# An antibody Fv against a bacterial ferredoxin

The target was a bacterial ferredoxin: MAAKATILPENVSGRFSVNSECIDCDLCRQEAPANFTREKMKGYSYVSKQPANEAEQEQCEAALQTCPVDAIAKG

The starting Fv, numbered sequentially along each chain, was: VH: QVQLQQPGTELVNPGASLKMSCKTSGYTFIKYVMHWVKQTPGQGLEWIGAIIIVIDRISYSQKFKGKATLTTDTSSSTAYMQLSSLTSEDSAVYYCARKYNMGMGYWGQGTSVTVSS VL: QIVLTQSPSSLAVSVGEKVTLSCKSSQSLLQPDFGRIYLAWYQQKSGRSPKLLLHWGSTRFSGVPDRFTGSGSGTDFTLTISSVKAEDLAVYYCQQSMELPPTFGGGTKLEIK

This is the structural model for those sequences.
Amino acid sequence: MAAKATILPENVSGRFSVNSECIDCDLCRQEAPANFTREKMKGYSYVSKQPANEAEQEQCEAALQTCPVDAIAKG
Amino acid sequence: QVQLQQPGTELVNPGASLKMSCKTSGYTFIKYVMHWVKQTPGQGLEWIGAIIIVIDRISYSQKFKGKATLTTDTSSSTAYMQLSSLTSEDSAVYYCARKYNMGMGYWGQGTSVTVSS
Amino acid sequence: QIVLTQSPSSLAVSVGEKVTLSCKSSQSLLQPDFGRIYLAWYQQKSGRSPKLLLHWGSTRFSGVPDRFTGSGSGTDFTLTISSVKAEDLAVYYCQQSMELPPTFGGGTKLEIK
Repeated sequence: MAAKATILPENVSGRFSVNSECIDCDLCRQEAPANFTREKMKGYSYVSKQPANEAEQEQCEAALQTCPVDAIAKG
Repeated sequence: QVQLQQPGTELVNPGASLKMSCKTSGYTFIKYVMHWVKQTPGQGLEWIGAIIIVIDRISYSQKFKGKATLTTDTSSSTAYMQLSSLTSEDSAVYYCARKYNMGMGYWGQGTSVTVSS
Repeated sequence: QIVLTQSPSSLAVSVGEKVTLSCKSSQSLLQPDFGRIYLAWYQQKSGRSPKLLLHWGSTRFSGVPDRFTGSGSGTDFTLTISSVKAEDLAVYYCQQSMELPPTFGGGTKLEIK
């Protein structure tokens, strides 16, 4: 439910972020492993590093495209 | 090249069940949500439901709970929808559609279902 | 559930004319924390499946010509075709995914004179 979603607190500041609709499906961590990390106590993903180059940018874009609940935002 | 293949036409008797297929190719099946959509003449497009294949989580429109059942076979990269207790109101074109961002980016050609009355 | 109302229901224009199609939502489709618009537009030609044109309100899908543009925010949205071609004969649908169930507008039929 996009209207009630909030940005997860572990995200580092920057272009990409994960919100509270994340369902812990692991797809974003597979697409952009340098940029998304699992918060293992609460069981969701967050952005641990903003993309540092064009390859990581494309991987983060792919993660955004494939997220099944649209929990990844780009600012 | 992403492709979703559906059988073209199904003629079925009232009261029967029908299981239709959506055979996919050109992408990693488990990675993407599969939607199912009904289209009737003059009534437009209605979402039936979707499956998040990677975790086997299914959502149904309230209207289609008890009517439609969504399944997958990951070994053949195929999604299925079964419609039960068919009536003339179920006559429609049924699409499978793969998620792309917040929309439905790739569509099958549709299965035209006619329930004889 | 969110109702999408499209207008006009049909229209006919000449090749080269600018066309503006309206989609109005019963609830906001703008997610306030992310600034995202949960609206997509589809083109459906007779006898064919829908084809994604725009998503996130105004972002073109791959291969969609730049004469198709989307605008609007909140509840009022517009699909604009800057210079209509004969091949643009179709029904155009808007669709929201702000809330489950995703819903579609009733469509606008575009005819070419």

Every structure and outcome here came from computational prediction, and none was measured.

## The light-chain loops and CDR-H3

Our first mutant was light M98L, and no effect on affinity was expected. In CDR-L3, methionine lay against the target's Ala2 and Ala3, and leucine kept both contacts. Either nonpolar side chain seemed able to cover those small methyl groups. We stayed with Met98.

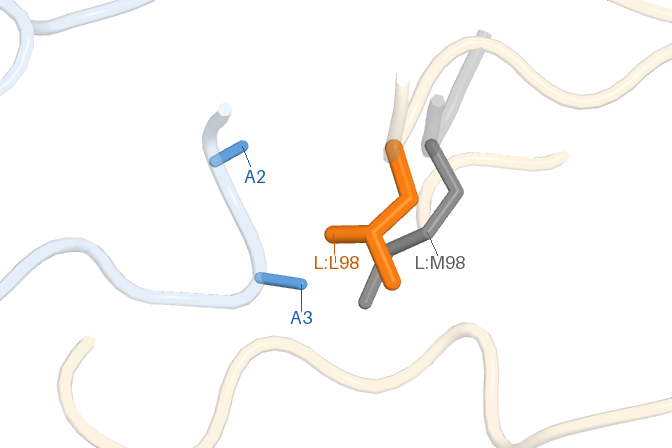
Light M98L beside target Ala2 and Ala3, with the old side chain gray, the new one orange and the target's residues blue. Throughout, dashed lines are the polar contacts of just the one model drawn; some don't hold up in repeat predictions, and the text doesn't count them.

Heavy N101D/light D33G, compared with the running best, produced looser predicted binding. Heavy Asn101 in CDR-H3 had rested on target Gln65, while light Asp33 in CDR-L1 had grazed Ala5, Thr6 and Ile7. The mutant could not be placed reliably on the target, so we had no new contacts to read and could not divide the blame.

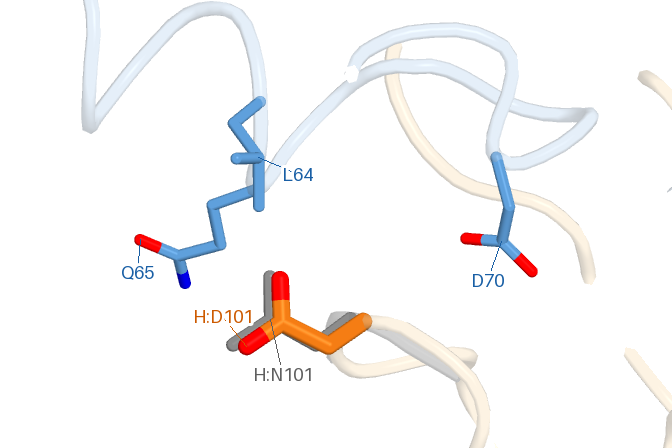
Heavy N101D with target Leu64, Gln65 and Asp70.

The heavy M102N/light F34S mutant's affinity was estimated to be higher than that of the running best, and it took over that role. At heavy 102 in CDR-H3, old and new residues both just brushed target Asp70. Light Phe34 had spread across target Ala5, Ile7, Asn19 and Ala73, whereas serine only skimmed Ala73. So contact was lost, and the contacts did not explain the gain.

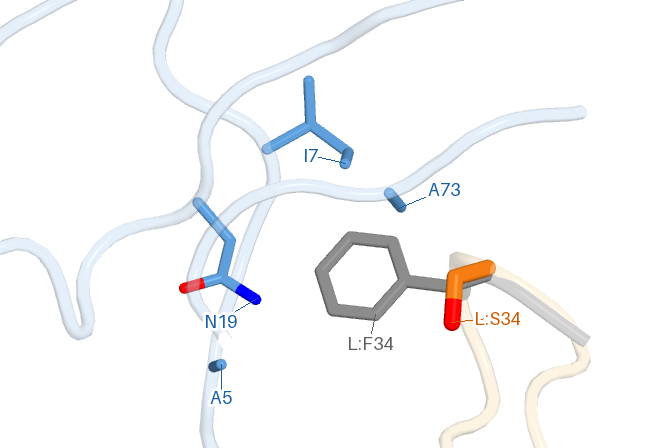
Light F34S with target Ala5, Ile7, Asn19 and Ala73.

## Around target Pro68 and the N-terminus

Introduced into this binder, heavy V33D was a large setback for predicted binding. Val33, in CDR-H1, had sat against the ring of target Pro68, and with aspartate no dependable arrangement of the complex emerged. A proline ring offers a carboxylate nothing in exchange for the water it must shed, which probably made this a poor place for a charge.

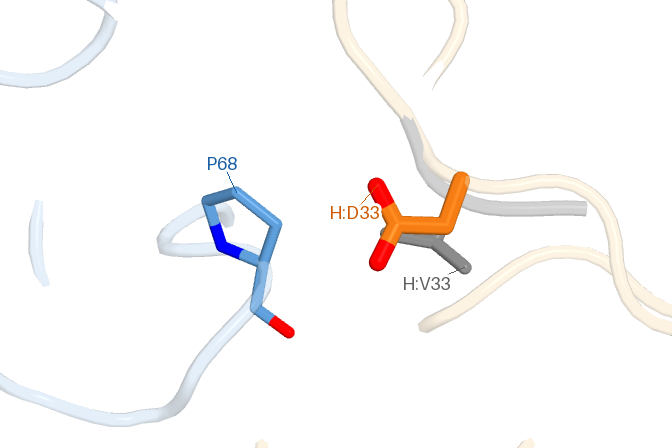
Heavy V33D with target Pro68.

The expected effect of light Q31E on affinity was detrimental. Gln31, in CDR-L1, had nestled against target Ala2 and hydrogen-bonded to the backbone of Ala2 and Ala5; glutamate hardly reached either. Notice that the shapes are nearly identical, but only the amide can donate a hydrogen bond, the likely difference here. New contacts from heavy Ile52 to target Ile23 and from light Arg36 to the Asp70 backbone did not compensate.

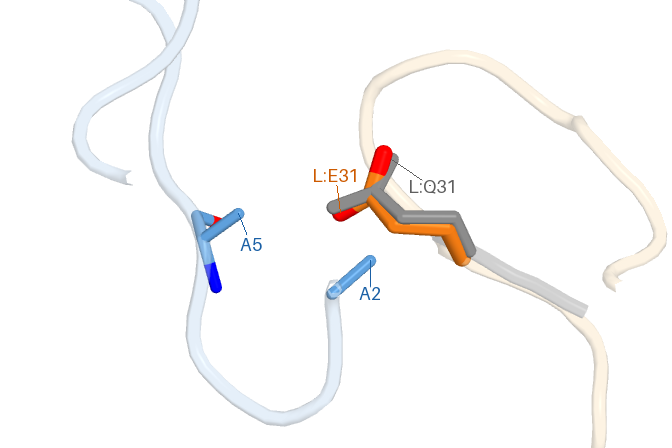
Light Q31E with target Ala2 and Ala5.

## The heavy-chain loops

Heavy R57L produced predicted binding equivalent to that of the running best. This CDR-H2 arginine had only a glancing contact with target Ile23, and leucine made no lasting one. The position seemed too peripheral to matter much, and we kept arginine.

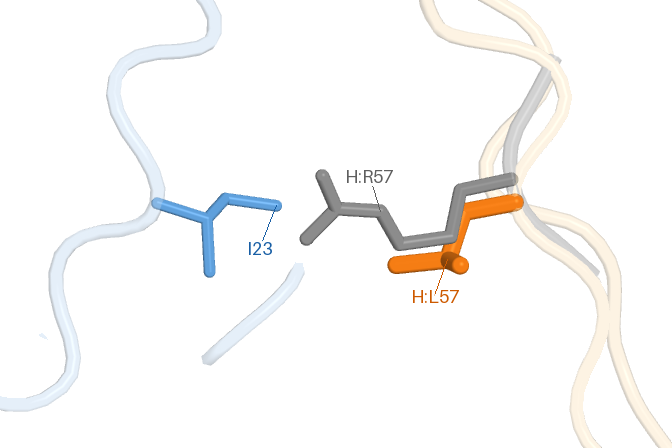
Heavy R57L with target Ile23.

For heavy Y32N/light D33E, the estimated affinity was close to that of the running best. In CDR-H1, asparagine gave up the tyrosine's contact with target Thr66. Meanwhile light 33, which had leaned on target Ile7, now also reached Thr6 and hydrogen-bonded to the Ile7 backbone. A loss and a gain may have cancelled, or both may have been minor. Neither mutation was retained.

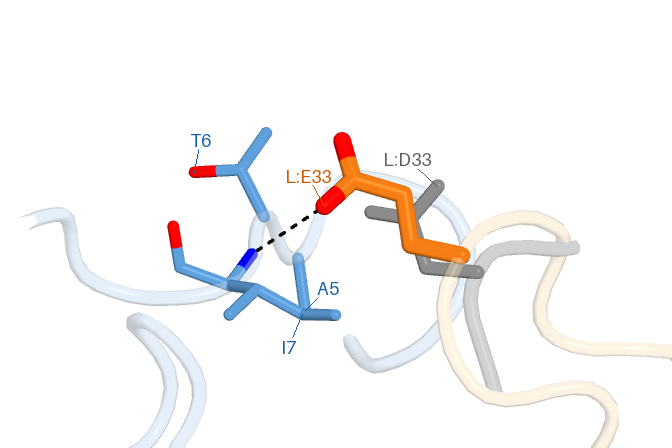
Light D33E with target Ala5, Thr6 and Ile7.

Heavy K99I was a severe setback for modelled binding. Consider what this CDR-H3 lysine had been doing: it hydrogen-bonded to the backbone of target Cys67, lay along Pro68 and formed a salt bridge with Asp70. Isoleucine has neither the reach nor the charged tip for that combination, which plausibly explains why the mutant found no convincing position on the target.

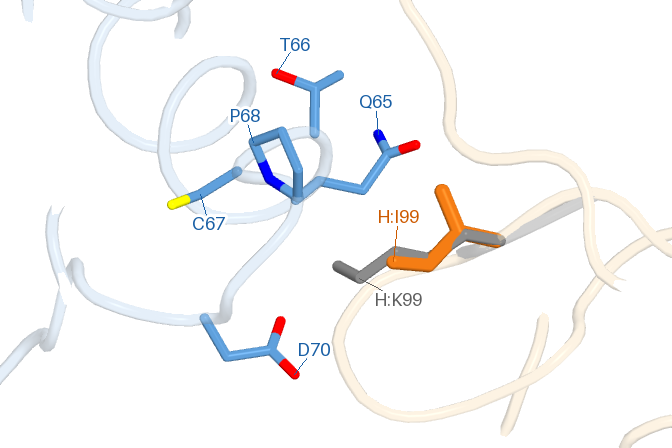
Heavy K99I, laid onto the earlier design's pose, with target Gln65, Thr66, Cys67, Pro68 and Asp70.

## CDR-L1 and the target's helices

The predicted effect of light Y38F was beneficial, and this mutant became the running best. Tyrosine had touched target Ala2 and hydrogen-bonded to the Asp70 backbone. Phenylalanine, lacking the hydroxyl, fitted against both residues. Light Arg36 picked up a bond to the Asp70 backbone, while light Gln31 lost its bond to Ala5. Perhaps the ring was the useful part, and arginine could serve that backbone instead.

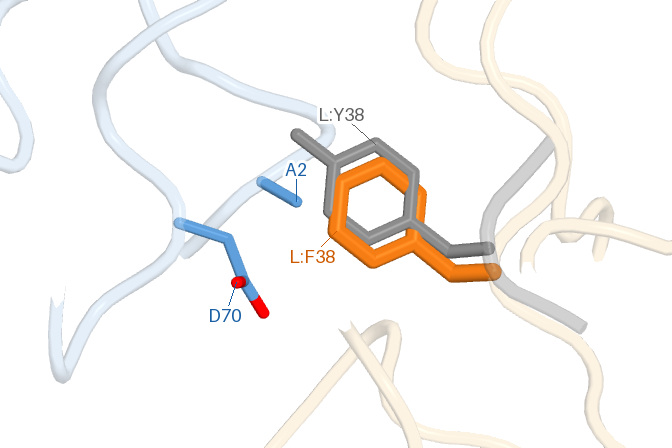
Light Y38F with target Ala2 and Asp70.

Light S34F, restoring the original residue, produced equivalent predicted binding. Where serine had only skimmed target Ala73, the ring covered Ala5, Thr6, Ile7, Asn19 and Ala73. All that extra contact bought nothing evident, so Ser34 stayed. This suggested that heavy M102N had driven the earlier gain, although the background had since changed at light 38.

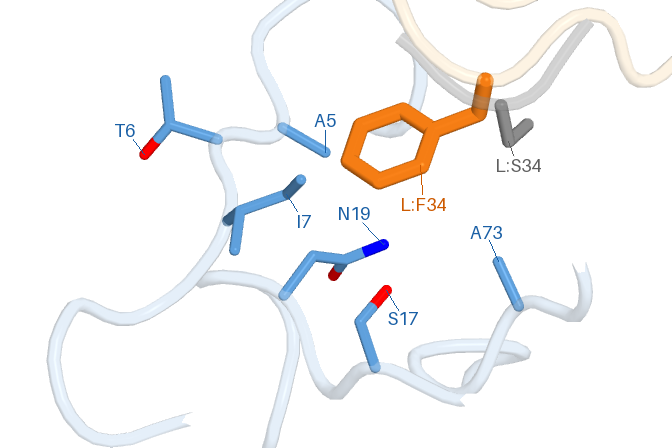
Light S34F with target Ala5, Thr6, Ile7, Ser17, Asn19 and Ala73.

The heavy K31R/N101K mutant's affinity was estimated to be far lower than that of the running best. In CDR-H1, arginine preserved the lysine's salt bridge to target Glu31, and added contact with Leu27 and a hydrogen bond to Gln30. Lysine at 101 touched target Leu64 as well as Gln65. The contacts looked richer, so they did not account for the drop, and neither mutation could be singled out.

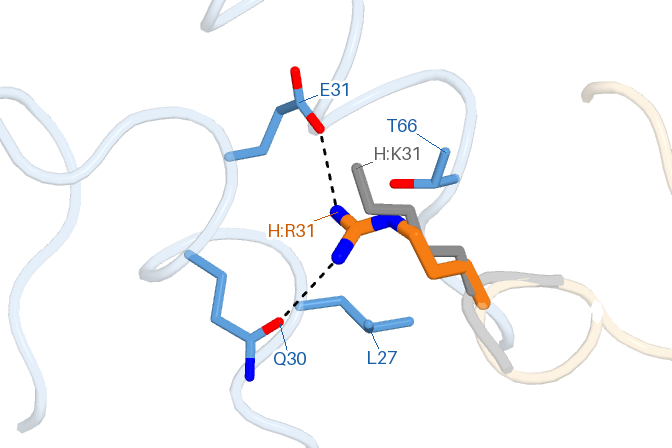
Heavy K31R with target Leu27, Gln30, Glu31 and Thr66.

Light F38I/L100V was a setback for predicted binding. Isoleucine lost the phenylalanine's hold on target Ala2 and Asp70, and light Gln31 lost its bond to the Ala2 backbone, though light Asp33 settled against Ala5. Position 100, in CDR-L3, had no stable target contact before or after. The missing ring was the likelier cause, but the valine could have acted indirectly.

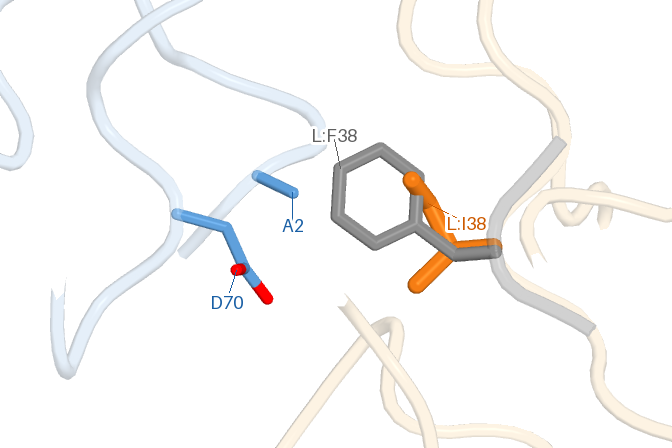
Light F38I with target Ala2 and Asp70.

From heavy N101G/light D33Y, no effect on affinity was expected. Glycine replaced the asparagine's contact with target Gln65 by hydrogen bonds from its own main chain, and light Trp56 also bonded to Gln65. Tyrosine turned the aspartate's faint contacts into packing against target Ala5, Ile7 and Asn19, with a hydrogen bond to Asn19. Again, added contacts brought no clear advantage, and the running best stood.

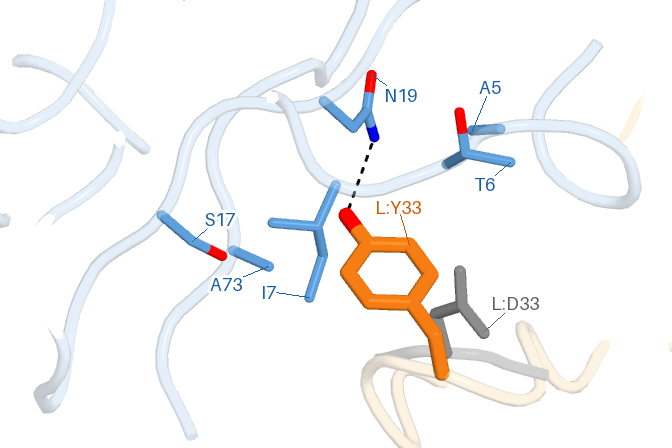
Light D33Y with target Ala5, Thr6, Ile7, Ser17, Asn19 and Ala73.

Light D33T/P102L produced tighter predicted binding, and both mutations were carried forward. Aspartate had only grazed target Ala5, Thr6 and Ile7, whereas threonine hydrogen-bonded to the Ala5 backbone. Its short hydroxyl side chain may have suited that stretch of main chain. Light 102 did not steadily touch the target in either form, but replacing a proline could have altered CDR-L3, so the credit belonged to the pair.

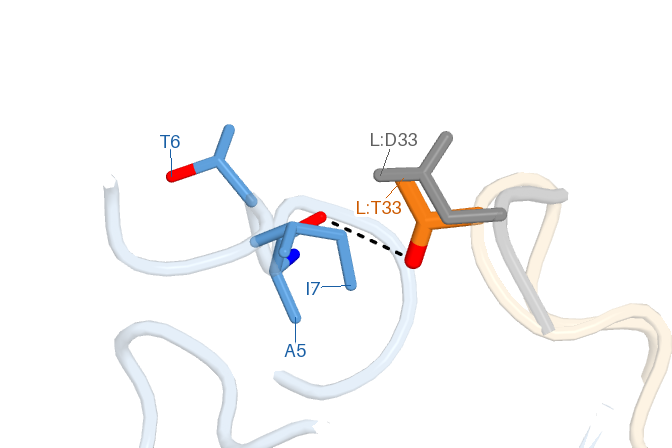
Light D33T with target Ala5, Thr6 and Ile7.

For light T33A/W56K, the estimated affinity was lower than that of the running best. Alanine traded the bond to target Ala5 for contact with Ile7. In CDR-L2, Trp56 had lain against target Asp70, but lysine merely brushed Leu64. Heavy Arg98 gained a hydrogen bond to target Gln65, and Asp70 gained a salt bridge from light Arg36 and contact with light Phe38. These apparently could not offset losing the hydroxyl, the indole, or both.

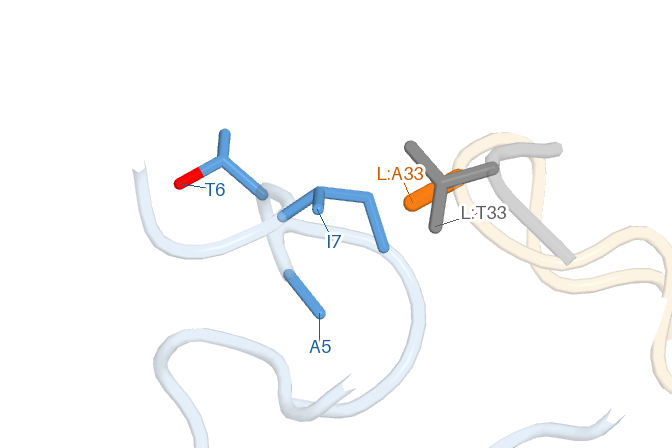
Light T33A with target Ala5, Thr6 and Ile7.

## Target Gln65, Thr66 and the N-terminal alanines

Introduced alone, heavy Y32H was an improvement for predicted binding and gave us a new running best. Both rings rested against target Thr66, so the contacts offered no explanation. A smaller, more polar ring may simply have fitted better beside threonine, while keeping the contact that asparagine had lost.

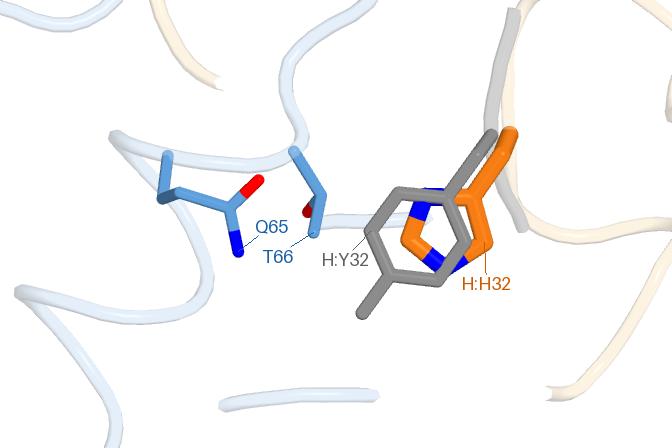
Heavy Y32H with target Gln65 and Thr66.

The expected effect of light Q31L/F38Y was strongly detrimental. Leucine could not make the glutamine's bond to the target Ala2 backbone and shifted to Ala3. Tyrosine left Ala2 and scarcely met Asp70. Other contacts went too: heavy His32 with target Thr66, light Pro32 with Ala3, and light Thr33 with the Ala5 backbone. Earlier single mutants had favored glutamine and phenylalanine here, so both mutations may have contributed.

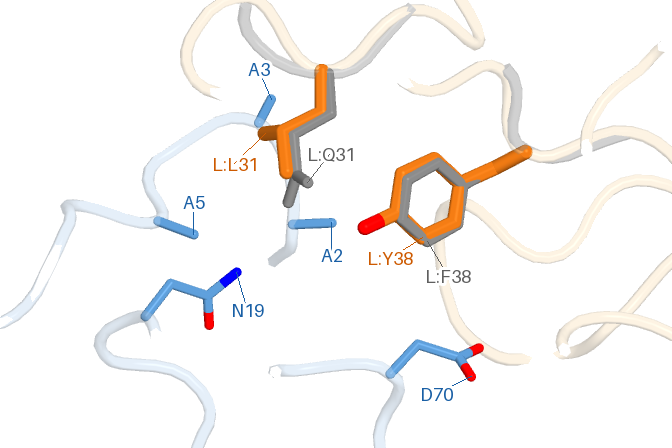
Light Q31L/F38Y with target Ala2, Ala3, Ala5, Asn19 and Asp70.

Heavy N101Y/light Q31H produced looser predicted binding than the running best. Tyrosine kept the asparagine's packing and main-chain bond with target Gln65, added Leu64, and touched and hydrogen-bonded to Glu61. Histidine abandoned target Ala2 to bond with Glu21. Light Pro32 and Thr33 found new packing, but light Thr33 and Arg36 lost their bonds to the Ala5 and Asp70 backbones, and heavy Ile55 left target Ile23. Losing the Gln31 anchor was a plausible cause, though not an isolated one.

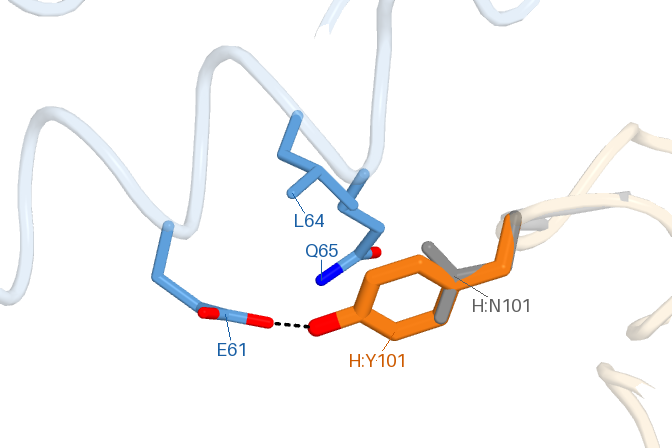
Heavy N101Y with target Glu61, Leu64 and Gln65.

## What this ferredoxin wants

The best design overall carried heavy Y32H/M102N and light D33T/F34S/Y38F/P102L. It had a confidently modelled interface and was predicted to bind far better than the starting Fv.

Its sequence was: VH: QVQLQQPGTELVNPGASLKMSCKTSGYTFIKHVMHWVKQTPGQGLEWIGAIIIVIDRISYSQKFKGKATLTTDTSSSTAYMQLSSLTSEDSAVYYCARKYNNGMGYWGQGTSVTVSS VL: QIVLTQSPSSLAVSVGEKVTLSCKSSQSLLQPTSGRIFLAWYQQKSGRSPKLLLHWGSTRFSGVPDRFTGSGSGTDFTLTISSVKAEDLAVYYCQQSMELPLTFGGGTKLEIK

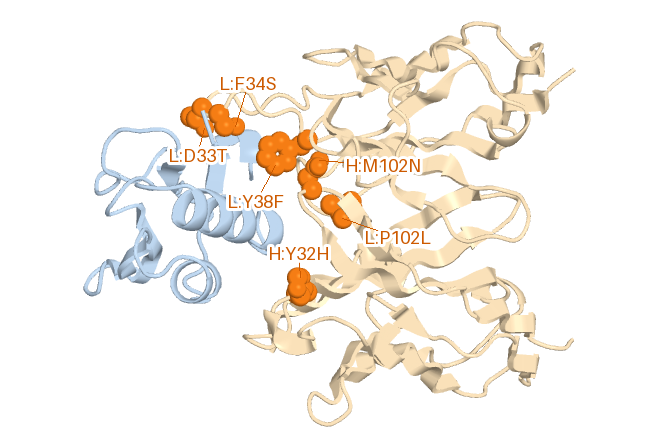
The whole final complex, with the target pale blue, the binder pale orange and the side chains that differ from the start as orange spheres.

On the heavy chain, the predictions favored Lys99, long and positive, spanning target Cys67, Pro68 and Asp70, with the small nonpolar Val33 against Pro68. They preferred histidine to tyrosine at 32, beside target Thr66, and no mutant replacing Asn101 at target Gln65 came out ahead. Heavy Ile52, Val54 and Ile55 supplied hydrophobic cover for target Pro68, Leu27, Ile23 and Cys25, but were never varied.

On the light chain, they favored the neutral amide of Gln31 for the target's N-terminal backbone and a plain aromatic ring at 38 beside Ala2. Thr33 at target Ala5 and Trp56 at Asp70 had support only from paired mutations, as did heavy Asn102 and light Leu102. Light Arg36, never varied, bonded to the backbone of target Asp70 and Ile72, and either methionine or leucine served at light 98.

The predictions argued against an acid at heavy 33 or light 31, against stripping heavy 99 of its charged reach, and against pairing heavy Arg31 with Lys101. Nor did they reward contact for its own sake: mutants with large rings at light 33 or 34 touched more of the target without any expected gain in affinity.